The starting design was an antibody Fv, with a heavy chain (HC) and a light chain (LC), directed at an HTH cro/C1-type domain-containing protein from Adhaeribacter. Every structure and binding outcome here was a computed prediction, with no experiment behind it. Residues are numbered sequentially along each chain.

Target sequence: MNKDFDRTQLLKTALNHSSITIDELANRLGLTPILLYHNLESEEEGDQTVKAVATGLGIPTSYFEGKYYYNERGQLVPSAPK

Starting Fv: VH: QVQLQESGPGLVKPSETLSLTCTVSGGSIIKLFVFWGWIRQPPGKGLEWIGSINFNGITNYNPSLKSRVTISVDTSKNQFSLKMNSMTAADTAVYYCARARMQFEDDDTNTANFYFDYWGQGTLVTVSS VL: QSALTQPPSVSGAPGQRVAISCTGSSANTGGLGGFHWYQQLPRTAPKLLIYGNDKRPSGVPDRFSGSQSGTSASLVITGLQPEDEADYFCQSYYFTISVVVFGTGTKVTVL

Here is the predicted structure of the unmutated complex.
Amino acid sequence: MNKDFDRTQLLKTALNHSSITIDELANRLGLTPILLYHNLESEEEGDQTVKAVATGLGIPTSYFEGKYYYNERGQLVPSAPK
Amino acid sequence: QVQLQESGPGLVKPSETLSLTCTVSGGSIIKLFVFWGWIRQPPGKGLEWIGSINFNGITNYNPSLKSRVTISVDTSKNQFSLKMNSMTAADTAVYYCARARMQFEDDDTNTANFYFDYWGQGTLVTVSS
Amino acid sequence: QSALTQPPSVSGAPGQRVAISCTGSSANTGGLGGFHWYQQLPRTAPKLLIYGNDKRPSGVPDRFSGSQSGTSASLVITGLQPEDEADYFCQSYYFTISVVVFGTGTKVTVL
């Protein structure tokens, strides 16, 4: 498990920079918010849930691997290598 | 392997409610990123999506029909159902149930796919006095 | 939401190539996702033919192929066979509003 990239915290950060709520995102994915957060941290369902969430937010899937961050202007930009 | 079968009356009087049930066999109705849909086709015409439901009871409806449509699921019976109020002659159609898959591309295109991979044989519903 | 536009009919002789277009009218909210295609033989239910723009389910011959460009998609049938005479429907999905949209349908006639 990659501790440096807490998927739940990354999602909360992305939602704060988005125009949709957790309820709207979960509904579009056929999930409740509780089930969405649960599946995001699940070993079995987590990777599929990350793809779904990234698609729903219109952001790169690799954001959930720490490959992007939100700068001071609220723009999603690539993280430095390493 | 998954099979779907529609059941219900083939004749409905004007202003009354259509009630159809779809029985799913060869697979569980409980499955992540799977939806169960109702689609209709008036004789000689195209396909119209009515709505969809998943095992959690999350529904989405065609906006043009939403005011008179209710879709429900009974996971213990592996079934889902359609109710459509205030039927008119314009609602005469073959009604299909179908399994939909919601799938997300494995890249950064942000593409969501939602498609019907298994269909029931359809049941003709005629609205007549 | 508006139906996807398809030509009402196309025709070809056995062995020929036919193409069916599928065009979104104005995808104002969230845009369309991938395009999927269904074959409906006379008096039968639709059957999934192509999903995710260009993928074939098991059992679908490779003479059927699909592609997508912008809000438009195309289904191509090469080596046209008499049994390909059917109605063909495209379909896509507006994810942000959770709405399924079907194409107007195309009748393929084998001459």

The HC made most of the contacts. CDR-H1 reached target Gly30 and the helical residues Glu45, Gln48 and Ala52, while CDR-H2 met the target loop at Gly30 and Leu31. CDR-H3 lay across target Leu29 and the stretch from Lys51 to Pro60. On the LC, CDR-L3 sat against target Arg28, Leu29 and Gly56.

## Step 1: HC Phe35Ser

With HC Phe35Ser applied, predicted binding weakened. The CDR-H1 phenylalanine had rested on target Gly30, whereas serine made no lasting contact. Glycine leaves its backbone exposed for a ring to cover, and serine was probably too short to reach it.

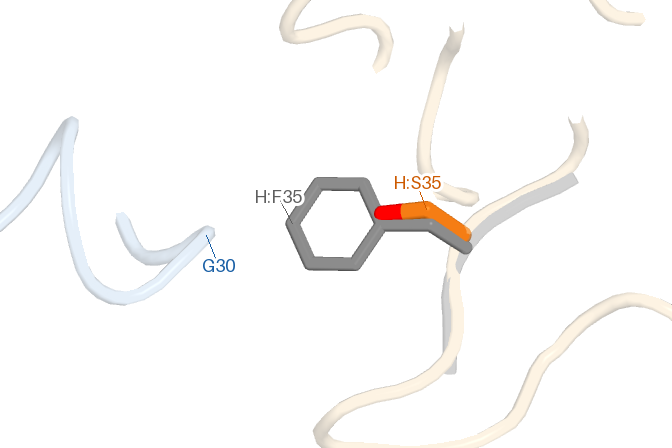
HC Phe35Ser beside target Gly30, with the old side chain gray, the new one orange and target residues blue. Dashes in these pictures mark polar contacts in a single prediction; a bond that most other predictions lack is treated as absent in the text.

## Step 2: HC Phe35Trp

Modelled binding of the HC Phe35Trp variant was about level with the current lead. Tryptophan still covered target Gly30, although HC Met102 lost touch with target Leu29. Either aromatic ring seemed to serve, and phenylalanine stayed.

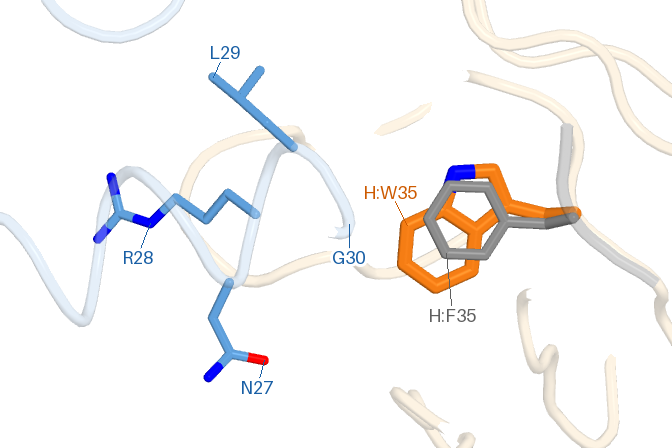
HC Phe35Trp with target Asn27, Arg28, Leu29 and Gly30.

## Step 3: HC Phe104Asp

Here HC Phe104Asp sharply lowered predicted binding. The CDR-H3 ring had nestled among target Leu29, Lys51, Ala52 and Thr55, and the variant could not be placed reliably. A short, charged side chain was presumably a poor match for this largely nonpolar patch, even with a lysine nearby.

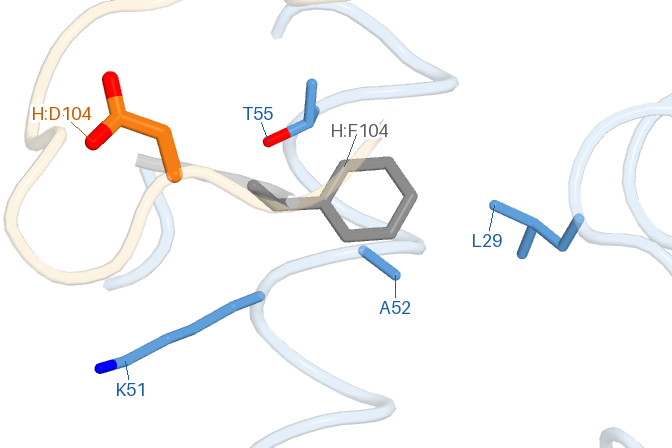
HC Phe104Asp with target Leu29, Lys51, Ala52 and Thr55.

## Step 4: HC Ile58Leu + HC Thr111Ser

When HC Ile58Leu + HC Thr111Ser was applied, binding was expected to weaken. Leucine kept the CDR-H2 contacts with target Gly30 and Leu31, and position 111 still only grazed target Thr55. Elsewhere, HC Met102 left target Leu29, and LC Thr96 lost its backbone hydrogen bond to target Arg28. These indirect losses may have mattered, but could not be assigned to either substitution.

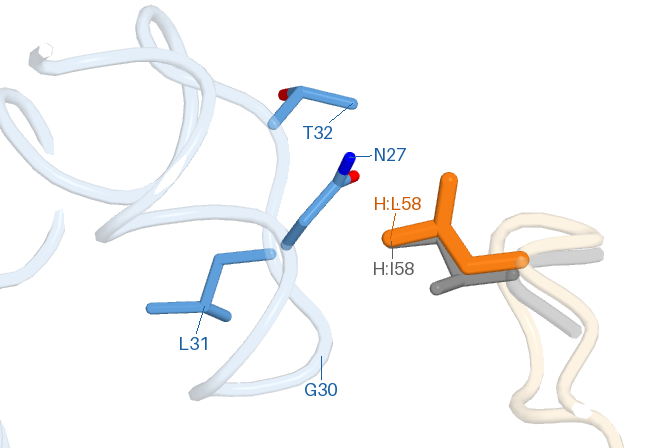
HC Ile58Leu with target Asn27, Gly30, Leu31 and Thr32.

## Step 5: HC Phe33His + LC Tyr93Glu

For HC Phe33His + LC Tyr93Glu, the computed result was a loss of binding relative to the current lead. Histidine gave up the ring's packing on target Gln48 and Ala52 for a hydrogen bond to target Glu45. LC position 93 had no stable target contact before or after. Trading packing for a polar bond may have been costly, though the LC change could also have contributed.

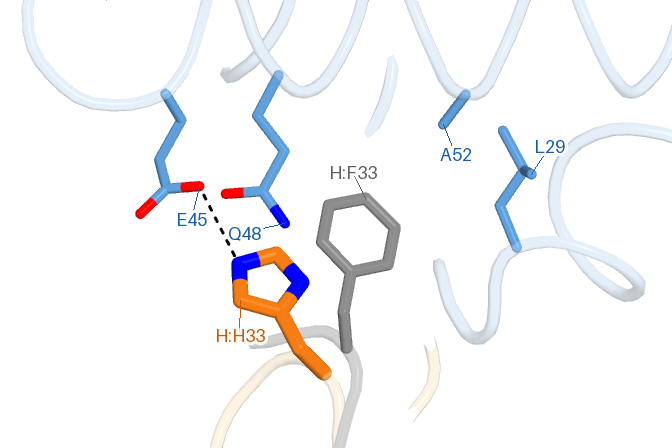
HC Phe33His with target Leu29, Glu45, Gln48 and Ala52.

## Step 6: HC Leu32Arg

HC Leu32Arg lowered predicted binding. Like leucine, arginine lay against target Glu45, and it added a salt bridge, so the contacts did not explain the decline. Such a charge pair may fail to repay the cost of shedding water and fixing a flexible side chain.

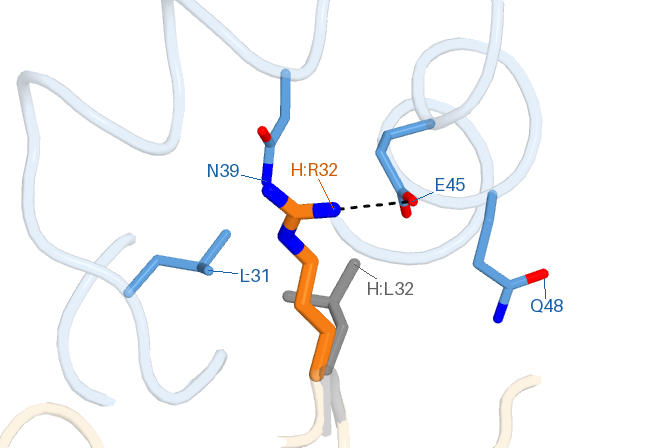
HC Leu32Arg with target Leu31, Asn39, Glu45 and Gln48.

## Step 7: HC Ile58Val + LC Phe95Val

With HC Ile58Val + LC Phe95Val, modelled binding weakened greatly. HC Val58 kept target Gly30 but no longer reached Leu31. LC Phe95 had spanned target Arg28, Leu29 and Gly56, whereas valine merely brushed Arg28. Both substitutions removed nonpolar surface, a likely cause, but their shares were not separated.

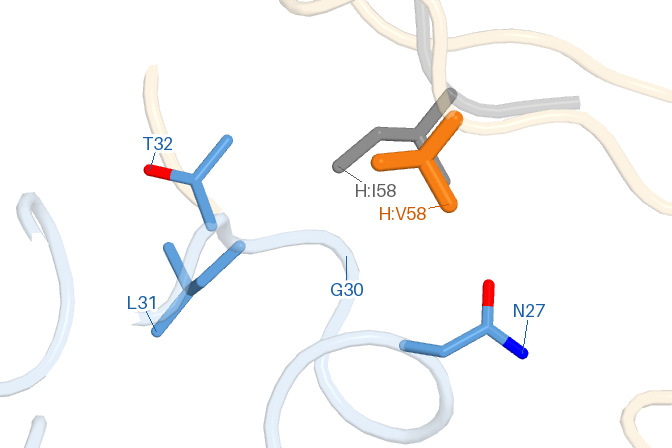
HC Ile58Val with target Asn27, Gly30, Leu31 and Thr32.

## Step 8: HC Met102Pro + LC Thr96Met

The HC Met102Pro + LC Thr96Met variant fell far below the current lead in predicted binding. HC Met102 had touched target Leu29, and the LC Thr96 backbone had hydrogen-bonded to target Arg28. No dependable binding arrangement emerged for the variant. Proline might have distorted CDR-H3, but neither change was tested alone.

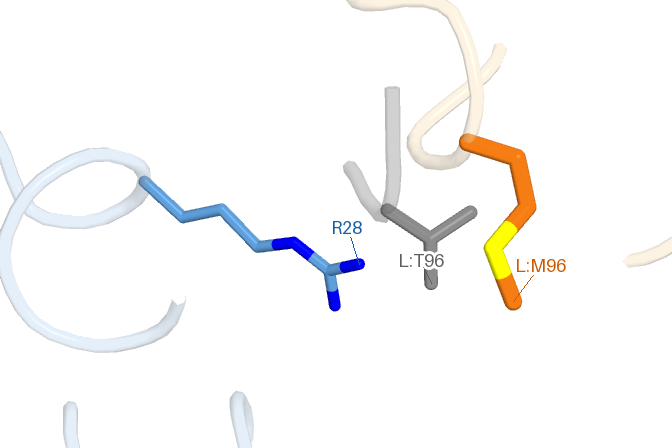
LC Thr96Met beside target Arg28.

## Step 9: HC Asn54Lys + HC Phe104Arg

Here HC Asn54Lys + HC Phe104Arg cut computed binding severely. The pair replaced a hydrogen-bond partner of the target Gly30 backbone and the ring beside target Leu29 and Ala52, leaving the complex's geometry uncertain. Together with step 3, this suggested that position 104 suited neither charge, although the new lysine may have shared the blame.

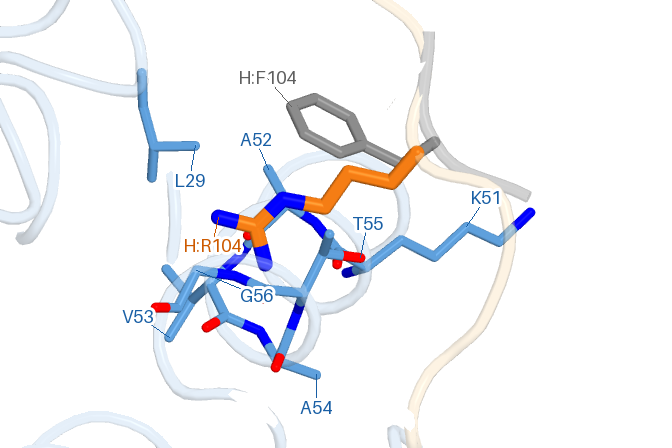
HC Phe104Arg laid onto the earlier design's pose, with target Leu29 and Lys51 through Gly56.

## Step 10: HC Phe35Arg + HC Thr111Val

When HC Phe35Arg + HC Thr111Val was applied, predicted binding weakened markedly. Arginine exchanged the packing on target Gly30 for hydrogen bonds to the backbone of target Asn27 and Arg28. Position 111 remained at the fringe of target Thr55. The result fitted an aromatic preference at 35, though valine could have affected the CDR-H3 loop.

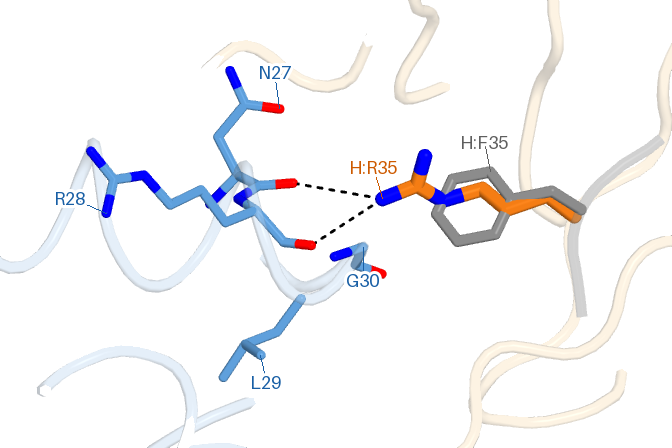
HC Phe35Arg with target Asn27, Arg28, Leu29 and Gly30.

## Step 11: HC Asn54Ser + HC Gly57Glu

For HC Asn54Ser + HC Gly57Glu, the prediction was a gain in binding over the current lead. Serine preserved the hydrogen bond to the target Gly30 backbone and also packed against that residue. Position 57 still made no persistent contact. HC Leu32 newly reached target Leu31, HC Phe33 reached target Thr49, and HC Ile58 reached target Asn27. The pair perhaps let the loops settle closer, and both substitutions were carried forward.

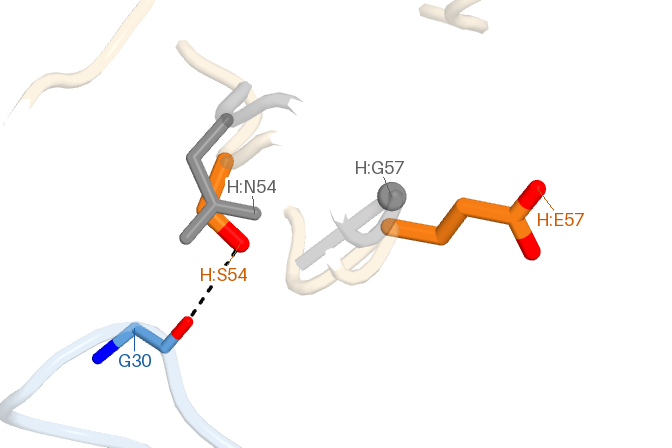
HC Asn54Ser + HC Gly57Glu with target Gly30.

## Step 12: HC Ala112Val

HC Ala112Val raised modelled binding. The contacts offered no explanation: this CDR-H3 position only skimmed target Thr55 either way. Indeed, HC Phe33 lost target Thr49, and the hydrogen bonds from HC Asn56 and Asn110 to the backbone of target Gly30 and Ala54, respectively, disappeared. Valine may have steadied the loop, and it joined the current lead.

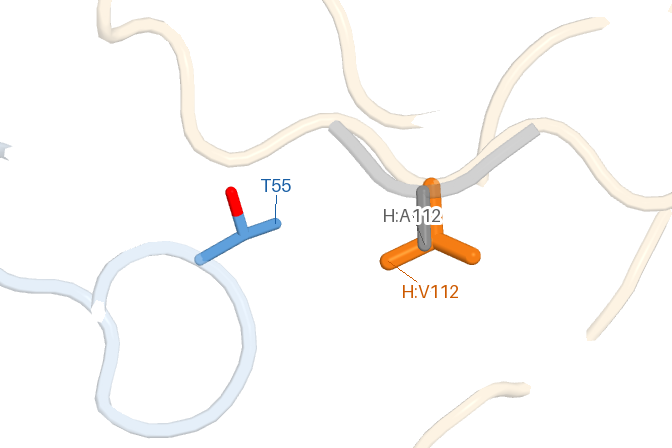
HC Ala112Val beside target Thr55.

## Step 13: HC Asn56Asp + HC Asn110Tyr

With HC Asn56Asp + HC Asn110Tyr applied, predicted binding strengthened. In CDR-H2, Asn56 had made only glancing contact. Aspartate packed against target Leu31, Thr32 and Leu35 and hydrogen-bonded to both the backbone and side chain of Thr32, donors well suited to a carboxylate.

In CDR-H3, tyrosine kept the contacts with target Thr55 and Gly58, and replaced a hydrogen bond to the target Ile59 backbone with packing on that residue. HC Leu32, Phe33 and Phe55 also picked up target Asn39, Thr49 and Leu31, respectively. Either site could have driven the gain, and both substitutions were kept.

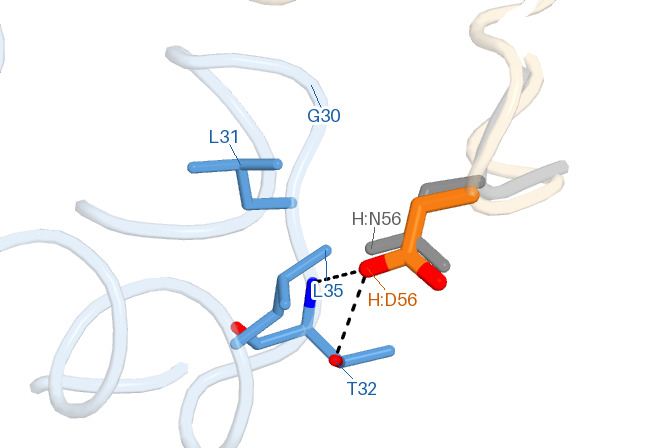
HC Asn56Asp with target Gly30, Leu31, Thr32 and Leu35.

## Step 14: HC Asp106Ser

The HC Asp106Ser variant roughly matched the current lead in computed binding. Aspartate had leaned against target Lys51, and serine hydrogen-bonded to it instead. A negative charge appeared unnecessary at this CDR-H3 position, but aspartate was retained.

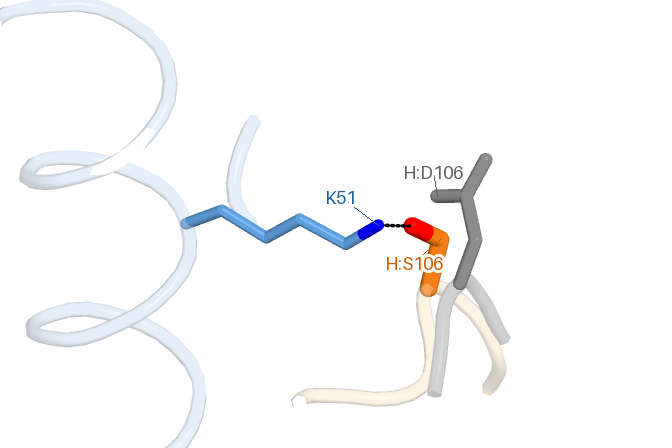
HC Asp106Ser beside target Lys51.

## Step 15: HC Phe33Leu

Here HC Phe33Leu lowered predicted binding. Phenylalanine had covered target Gln48, Thr49 and Ala52, while leucine held only Gln48. HC Leu32 also lost target Asn39, and HC Asp106 lost target Lys51. Read with the histidine variant, this suggested that the helix face favored a side chain both broad and nonpolar.

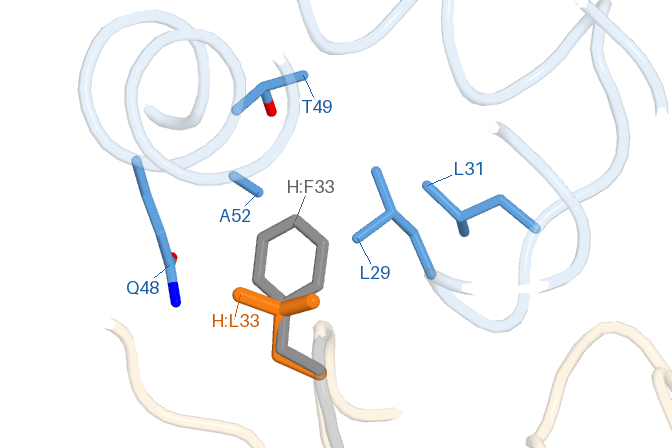
HC Phe33Leu with target Leu29, Leu31, Gln48, Thr49 and Ala52.

## Step 16: HC Met102Tyr + LC Ser98Trp

When HC Met102Tyr + LC Ser98Trp was applied, binding was expected to weaken drastically. HC Met102 had contacted target Leu29, while LC Ser98 had scarcely reached target Arg28. The variant had no trustworthy placement on the target. The bulky rings may have crowded this region, though either alone might have been responsible.

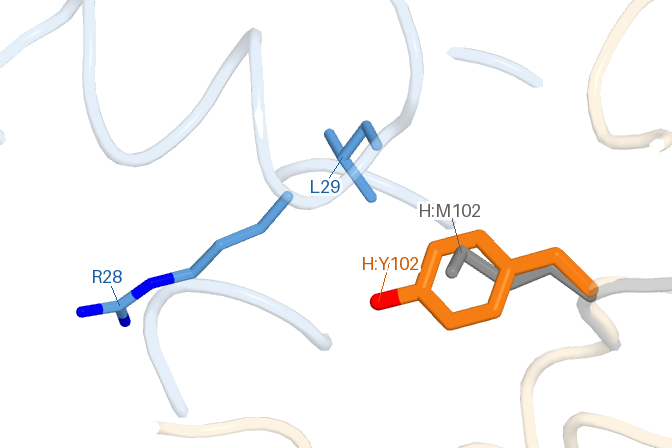
HC Met102Tyr laid onto the earlier design's pose, with target Arg28 and Leu29.

## Step 17: LC Thr96Leu

For LC Thr96Leu, predicted binding was on a par with the current lead. Leucine lost threonine's packing on target Arg28 but kept the backbone hydrogen bond, which requires no particular side chain. Threonine stayed.

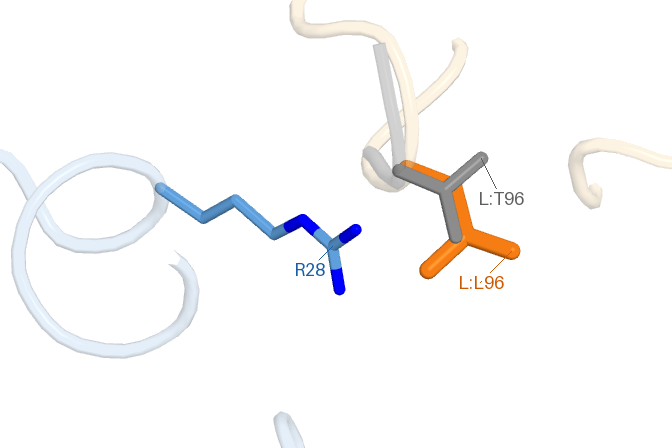
LC Thr96Leu beside target Arg28.

## The final design and the target's preferences

The best design was the one from step 13, carrying HC Asn54Ser + Asn56Asp + Gly57Glu + Asn110Tyr + Ala112Val with the LC unchanged. Its interface was modelled with confidence, and its predicted binding far exceeded that of the start.

Final Fv: VH: QVQLQESGPGLVKPSETLSLTCTVSGGSIIKLFVFWGWIRQPPGKGLEWIGSISFDEITNYNPSLKSRVTISVDTSKNQFSLKMNSMTAADTAVYYCARARMQFEDDDTYTVNFYFDYWGQGTLVTVSS VL: QSALTQPPSVSGAPGQRVAISCTGSSANTGGLGGFHWYQQLPRTAPKLLIYGNDKRPSGVPDRFSGSQSGTSASLVITGLQPEDEADYFCQSYYFTISVVVFGTGTKVTVL

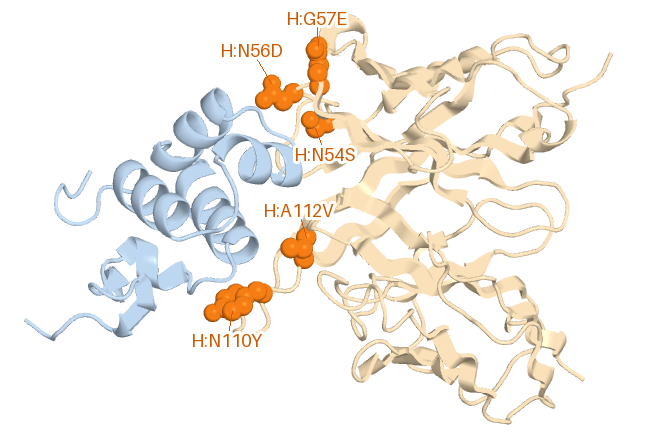
The whole final complex, with the target pale blue, the binder pale orange and side chains that differ from the start as orange spheres.

The predictions favored aromatic coverage of the target: HC Phe104 among Leu29, Lys51, Ala52 and Thr55, HC Phe33 along Gln48, Thr49 and Ala52, and phenylalanine or tryptophan at HC 35 over Gly30. Leucine was preferred to arginine at HC 32, and valine to alanine at HC 112.

Paired substitutions gave less certain support for keeping HC Ile58, HC Met102 and LC Phe95 around target Arg28 to Leu31. They likewise pointed to small polar residues at HC 54 and 56 to bond with the target's Gly30 to Thr32 loop, and tyrosine at HC 110 over target Thr55, Gly58 and Ile59. HC Glu57 came along without a clear role. HC 106 tolerated serine, and LC 96 tolerated leucine.

The predictions argued against shrinking the contacting rings, replacing them with charged residues, or giving up their packing for hydrogen bonds. Proline or added bulk near target Arg28 and Leu29 also looked risky.